User: What surface does this nanobody cover on its target, an SRPBCC domain-containing protein from Bacteroidota?

Target: MFQIFHDVDIKASASDIYKMITTEEGLNIWWTTKSSGTPQINQQYNFYFTDDYDWYARVIDCETDKFINFKLEKADKDWISTSLKFEIIPKDTTTNMLRFEHIGWKQANDHFRRTNFCWGQYLAIMKKWLEK

Starting nanobody: QVQLQESGGGLVQAGGSLRLSCAASGRNFHKFEMGWYRQAPGKERELVATIFGETFIFYADSVRGRFTIARDNAKNTVYLQMNSLNPEDTAVYYCNANLPMFVARNGPNYWGQGTQVTVSS

Structure prediction before any mutation:
């Protein structure tokens, strides 16, 4: 099994970071074109990008302002076995570290390598939005 | 559902400058990778420049040092400043928007209709 890891320091509150990851408005700012979902265990999120990339994930664990773990249920073939984990870790009074993991990849194929770079790019968009 | 409209093309003398603009419709412009491509008659469409976020910028070797890509997320617009133009820069210039991250390397793509740039001697 292969994994993607990104740690990103963000000068924003844990609550603001959590909202970016868990709300329709937040997700649509940095990642999805459209989305829906509620951060409660066993609830399903929609991550819509285009009609051909209309994805779904289930919340398998979460705690407000601390973390959320999504398991992909409909996505690209090599994403379906994977989970997205976001954890918010306090660093100091103004800064939280967002610990991101994309776990359960069966192969470190070209798509895995591309996805690793793209996650870095998208998380940078979230950081910049929150720190403006 | 992104629609792209290029403007700013035209006729210019060698050594001159032009600034191309590409207005995008649709939401969340800032999360797209934006790019400029060009196609001269009888040639394949080629990449000119791309920008993702504010800092992930790429230029083709043929334009490095002469062209500058920039984006204004508040106006949903990407620009191509073209300096020191020469006749080899004559082409139709196309704006592109894409969402990188998907299985296909060409993921979801949106193209404008193109704007003609003609550089005379």
């Amino acid at each position: 099994m292969f994994q993607i890891f990104h740690d990103v320091d963000i000068k924003a509150s844990a609550s603001d970071i959590y909202k970016m990851i868990t709300t329709e408005e937040g997700l649509n700012i940095w990642w999805t074109t459209k989305s829906s979902g509620t951060p409660q265990i066993n609830q399903q999120y929609n991550f819509y990008f285009t009609d051909d990339y209309d994805w779904y994930a289930r919340v398998i664990d979460c705690e407000t302002d601390k973390f959320i773990n999504f398991k992909l249920e409909k996505a690209d073939k090599d994403w379906i076995s994977t989970s997205l984990k976001f954890e918010i870790i306090p660093k100091d009074t103004t800064t939280n570290m967002l610990r991101f993991e994309h776990i359960g990849w069966k192969q470190a194929n070209d798509h895995f390598r591309r996805t690793n770079f793209c996650w870095g790019q998208y998380l940078a968009i979230m950081k910049k939005w929150l720190e403006k | 559902q992104v629609q792209l409209q290029e403007s700013g093309g035209g006729l210019v003398q060698a050594g001159g400058s032009l600034r191309l603009s590409c207005a995008a419709s649709g939401r969340n412009f800032h999360k797209f990778e934006m790019g400029w491509y060009r196609q001269a008659p009888g040639k394949e469409r080629e990449l000119v420049a791309t920008i993702f976020g504010e800092t992930f910028i790429f230029y083709a070797d043929s334009v490095r040092g002469r062209f500058t890509i920039a984006r204004d997320n508040a106006k949903n617009t990407v620009y191509l400043q073209m300096n020191s133009l020469n006749p080899e820069d004559t082409a139709v210039y196309y704006c592109n928007a894409n969402l990188p991250m998907f299985v296909a390397r060409n993921g979801p793509n949106y193209w404008g209709q193109g704007t003609q740039v003609t550089v005379s001697s």

Model: It covers a largely helical, aromatic-rich surface. CDR3 reaches a pocket lined by target W31, W79, C118, W119 and Y122, and a patch formed by F49, Y53 and W55. CDR1 follows the target backbone from N28 to T32, while CDR2 meets the helix bearing Q121 and K128. Numbering is sequential along each chain. All structures here are computed, and every binding outcome is a prediction drawn from them, not a measurement.

User: What does F56L+V103H do to the binder?

Model: F56 rests on target Q121, while V103 touches target D76 and H111 and hydrogen-bonds to both through its backbone. The pair is predicted to be tolerated, and the starting design remains the parent, the best so far. L56 moves to target F117, and H103 keeps the backbone bonds, which plausibly depend little on the side chain.

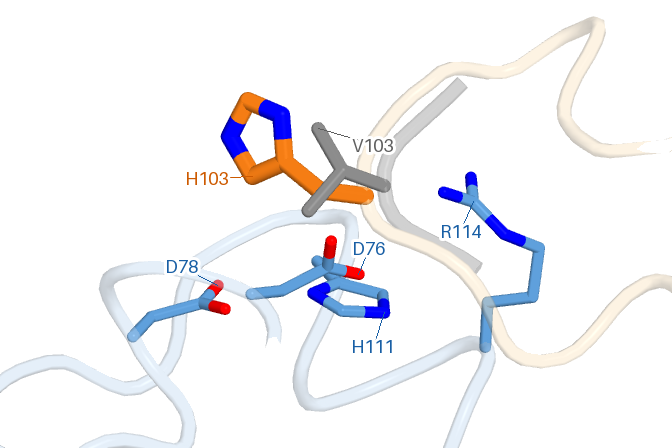
V103H near target D76 and H111, with the old side chain gray, the new one orange and target residues blue. Here and below, any dashes link polar atoms that lie close in one sampled model; the text follows the consensus of the predictions, so the two can differ.

User: And K31R+M101L+A104H?

Model: K31 lies against target W30 and W31 and bonds to the T32 backbone, M101 fills the pocket, and A104 grazes target Y53. This mutant is a poorer predicted binder. It has no reliable pose, so contacts cannot explain why.

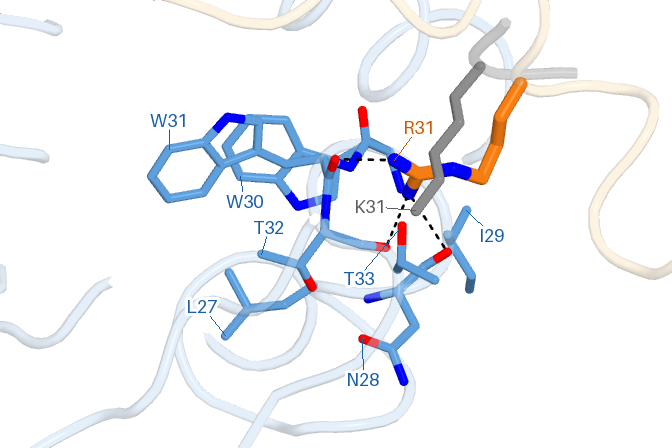
K31R beside target W30, W31 and T32.

User: What about E54D+V103L?

Model: E54 forms a salt bridge with target K128, and V103 meets target D76 and H111. Predicted binding is about unchanged, so the parent stays. D54 keeps the bridge, while L103 only brushes target R114, suggesting that valine's contacts are dispensable.

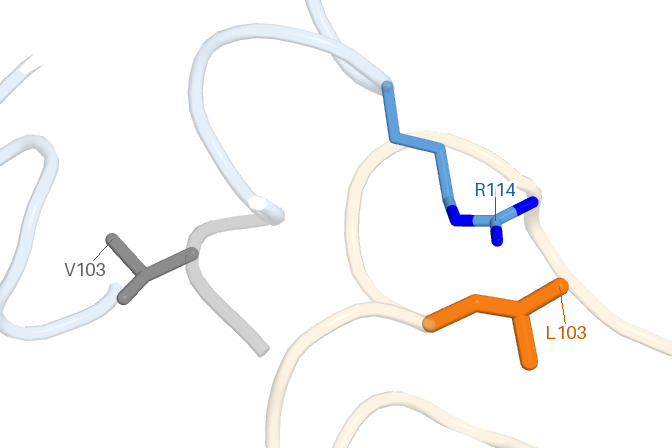
V103L near target R114, with the old binder laid onto the new pose.

User: How does P100G+P108L fare?

Model: P100 sits against target C118, and P108 against target T50 and Y53. Replacing both is predicted to be damaging. No dependable pose emerges, but proline restricts the backbone, so CDR3 may become too flexible.

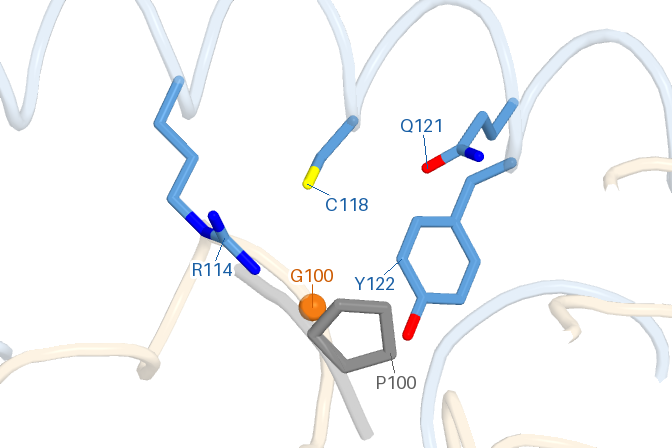
P100G near target C118 and Y122.

User: What happens with R27Y+N28Q+M101I?

Model: R27 has no steady contact, binder N28 bonds to the backbone of target N28, and M101 occupies the pocket. The result is a poorer predicted binder with an uncertain pose. Branched isoleucine might fit the pocket badly, though the other edits could contribute.

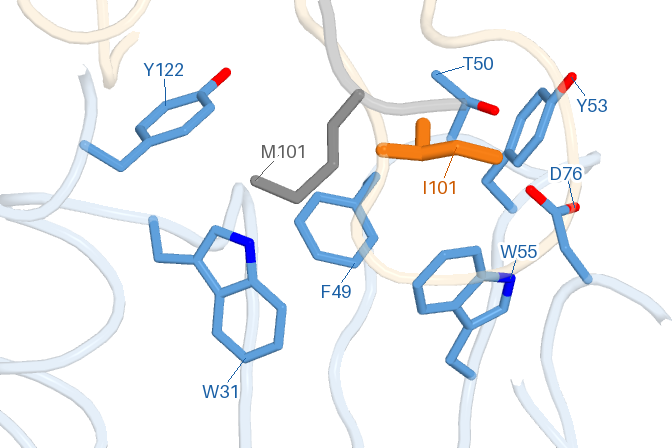
M101I overlaid on the parent's pose, with target W31, F49 and Y122.

User: And F102P+V103R?

Model: F102 covers the target's aromatic patch, and V103 contacts target D76 and H111. These edits are predicted to be damaging. The placement is unresolved, but proline removes an aromatic ring and constrains the loop, either of which could matter.

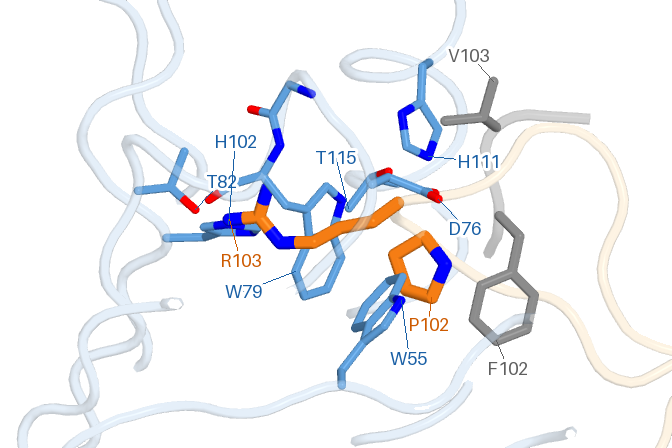
F102P+V103R overlaid on the parent's pose, near target W55, D76 and H111.

User: What of F52Y+F56Y+L99I?

Model: F52 lies on target Q121, Y122 and I125, F56 touches Q121, and L99 skims target T33, F49 and Y122. This is a much poorer predicted binder, without a trustworthy pose. An added hydroxyl may be hard to bury against the helix, although no edit is isolated.

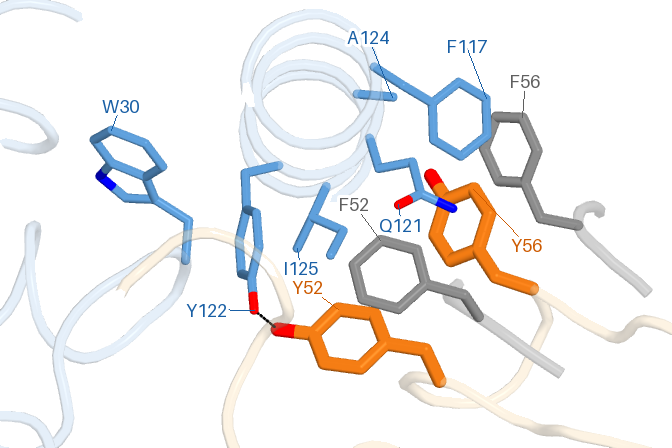
F52Y+F56Y by target Q121, Y122 and I125.

User: What does K31N+F56Y do?

Model: K31 contacts target W30, W31 and T32, and F56 leans on target Q121. The mutant is a much better predicted binder and becomes the parent. N31 hydrogen-bonds to target T33 and the W31 backbone, and its own backbone bonds to target Y122. Y56 meets target A124, and binder H30 gains a bond to the target N28 backbone. A short amide probably suits this polar edge, though the edits share the credit.

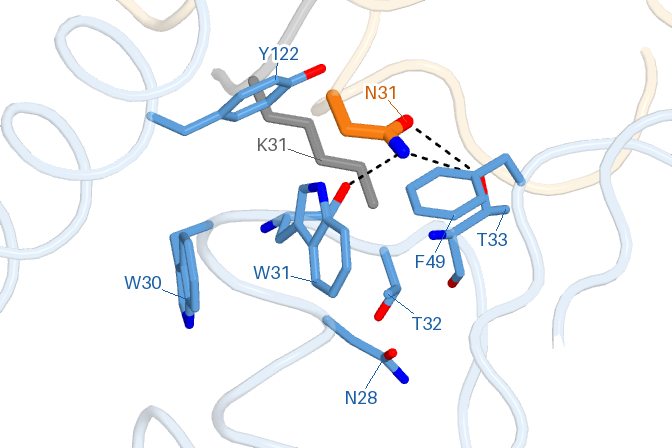
K31N among target W31, T33 and Y122.

User: And Y56F+F102M?

Model: Y56 touches target A124, and F102 covers the aromatic patch. The combination is predicted to be advantageous and is carried forward. The restored F56 contacts target Q121 and A124, while M102 keeps F49, Y53 and W55. Flexible methionine may fit those target rings better, or losing the hydroxyl may help.

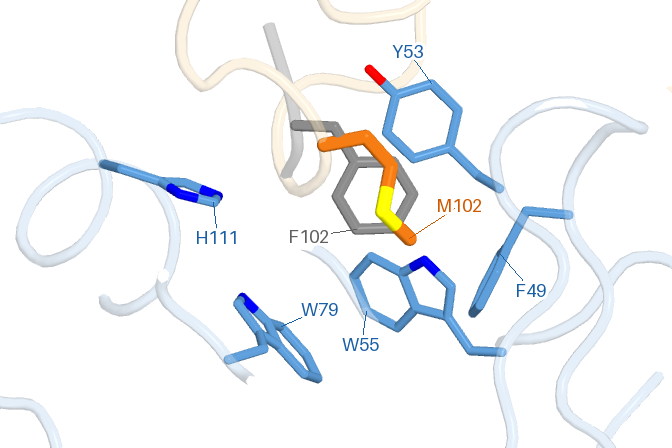
F102M against target F49, Y53 and W55.

User: How about N31A+Y110K?

Model: N31 bonds to target W31, T33 and Y122, whereas Y110 hardly reaches target T50. The prediction is a far poorer binder. A31 loses those bonds, K110 has no steady partner, and binder M101 loses target W79, T115 and H111. The missing amide is a likely cause.

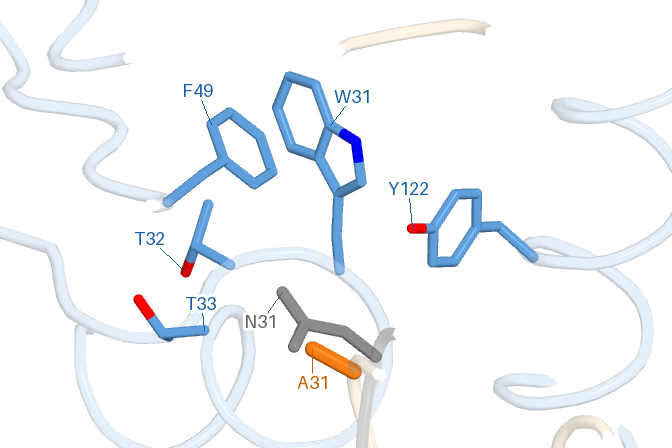
N31A near target W31, T33 and Y122.

User: What comes of F52Y+A104I+N106H?

Model: F52 lies on the target helix, A104 now touches target H111, and the N106 backbone bonds to target Y53. Together the edits are predicted to be very damaging, and the pose is uncertain. Both mutants containing F52Y fare badly, which casts suspicion on that hydroxyl without proving it responsible.

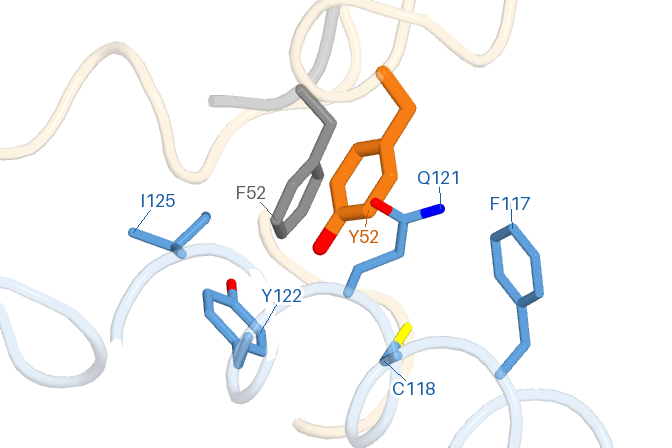
F52Y beside target Q121, Y122 and I125.

User: And N28L+F32Y+N106D?

Model: Binder N28 grazes target T33, F32 grazes target T50, and N106 bonds to target Y53. This mutant is a much poorer predicted binder. L28 has no stable contact, Y32 makes only glancing ones, and D106 loses the backbone bond. That loss may contribute, but hardly explains so large a drop.

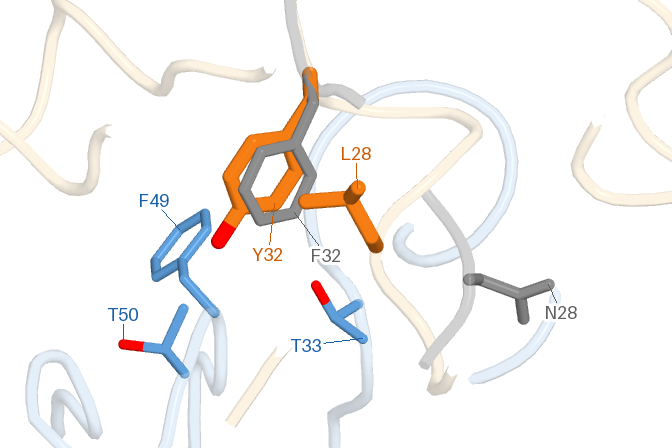
F32Y+N28L near target T33, F49 and T50.

User: What about F32Y+M102F?

Model: F32 lightly touches target T50, and M102 sits on the aromatic patch. The pair is predicted to be damaging. Y32 remains peripheral and F102 reaches the same rings, while binder M101 loses target T115. This fits a preference for methionine at 102, although F32Y could also be responsible.

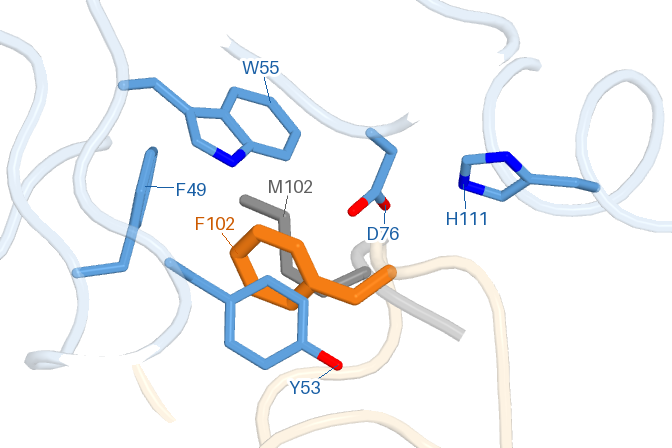
M102F against target F49, Y53 and W55.

User: How does M102L+G107K compare?

Model: M102 spans the aromatic patch, and G107 skims target Y53. The mutant is a poorer predicted binder. L102 loses target F49, K107 adds no firm contact, and binder M101 again loses target T115. Leucine may lack methionine's reach.

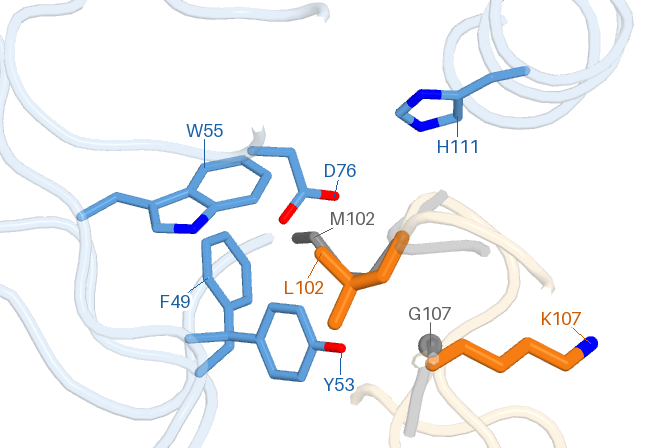
M102L+G107K with target F49, Y53 and W55.

User: And N31D+G107T?

Model: N31 bonds to target W31, T33 and Y122, and G107 brushes target Y53. These edits are predicted to be strongly damaging, with no reliable pose. Aspartate's side chain cannot donate hydrogen bonds as asparagine's does, which may matter here, as may losing glycine's flexibility.

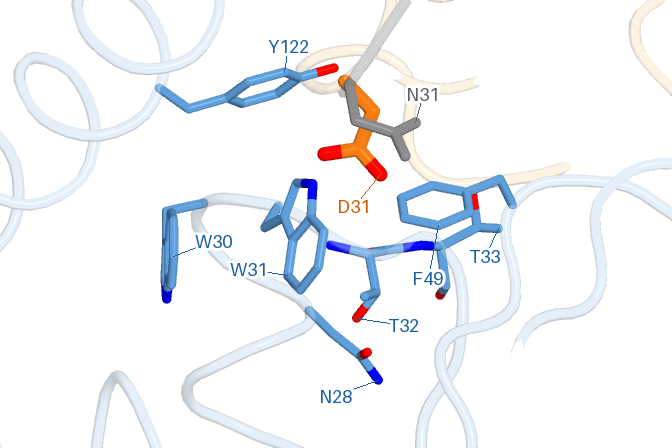
N31D near target W31, T33 and Y122.

User: What does R27Q+T55E+M101Q do?

Model: R27 grazes target T33, T55 grazes target K128, and M101 fills the pocket while its backbone bonds to target H111. This is a better predicted binder and becomes the parent. Q27 bonds to the target F49 backbone, and E55 makes only light contacts. Q101 keeps the H111 bond and adds one to target R114. CDR3 shifts along the surface, so M102 takes over the pocket and V103 the aromatic patch. The gain may come from adding polar bonds while both hydrophobic sites stay covered, but no edit can be credited alone.

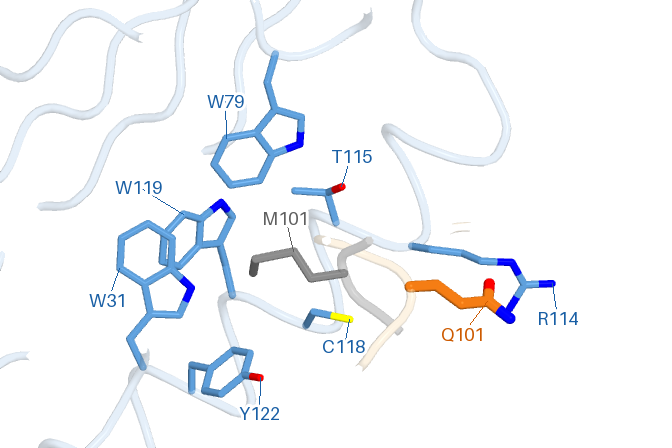
M101Q with target R114, C118 and W119.

User: Which design is best overall?

Model: The best predicted binder carries R27Q+K31N+T55E+M101Q+F102M. It ranks far above the start, with a confidently modelled interface.

Its sequence: QVQLQESGGGLVQAGGSLRLSCAASGQNFHNFEMGWYRQAPGKERELVATIFGEEFIFYADSVRGRFTIARDNAKNTVYLQMNSLNPEDTAVYYCNANLPQMVARNGPNYWGQGTQVTVSS

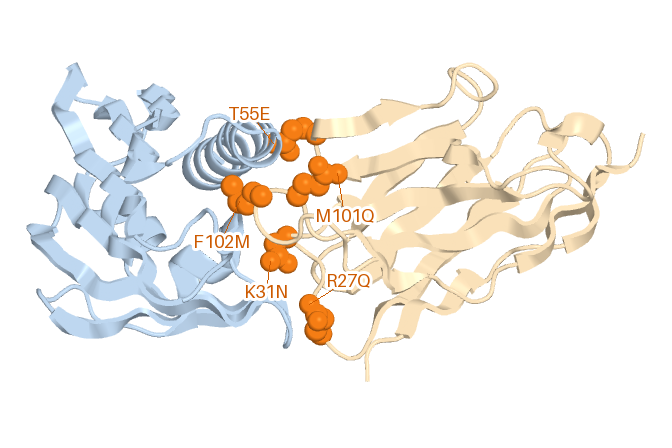
The final complex, with the target pale blue, the binder pale orange and side chains that differ from the start as orange spheres.

User: What does this target want from a binder?

Model: The predictions favor a small neutral amide at binder 31, bonding to target W31 and T33, and phenylalanines at 52 and 56 against the helix around target Q121, with 56 the more permissive. They favor methionine in the pocket by target W79 and W119, supplied by binder 102 when glutamine at 101 reaches target R114. Hydrophobic L99, V103 and P108 then cover the aromatic patch, while Q27 bonds to the target backbone and R105 pairs with target D76 and D78.

They disfavor mutants with alanine or aspartate at 31, tyrosine at 32 or 52, branched side chains at 101, leucine or proline at 102, or both CDR3 prolines replaced. Because these edits always come with others, each preference remains an inference.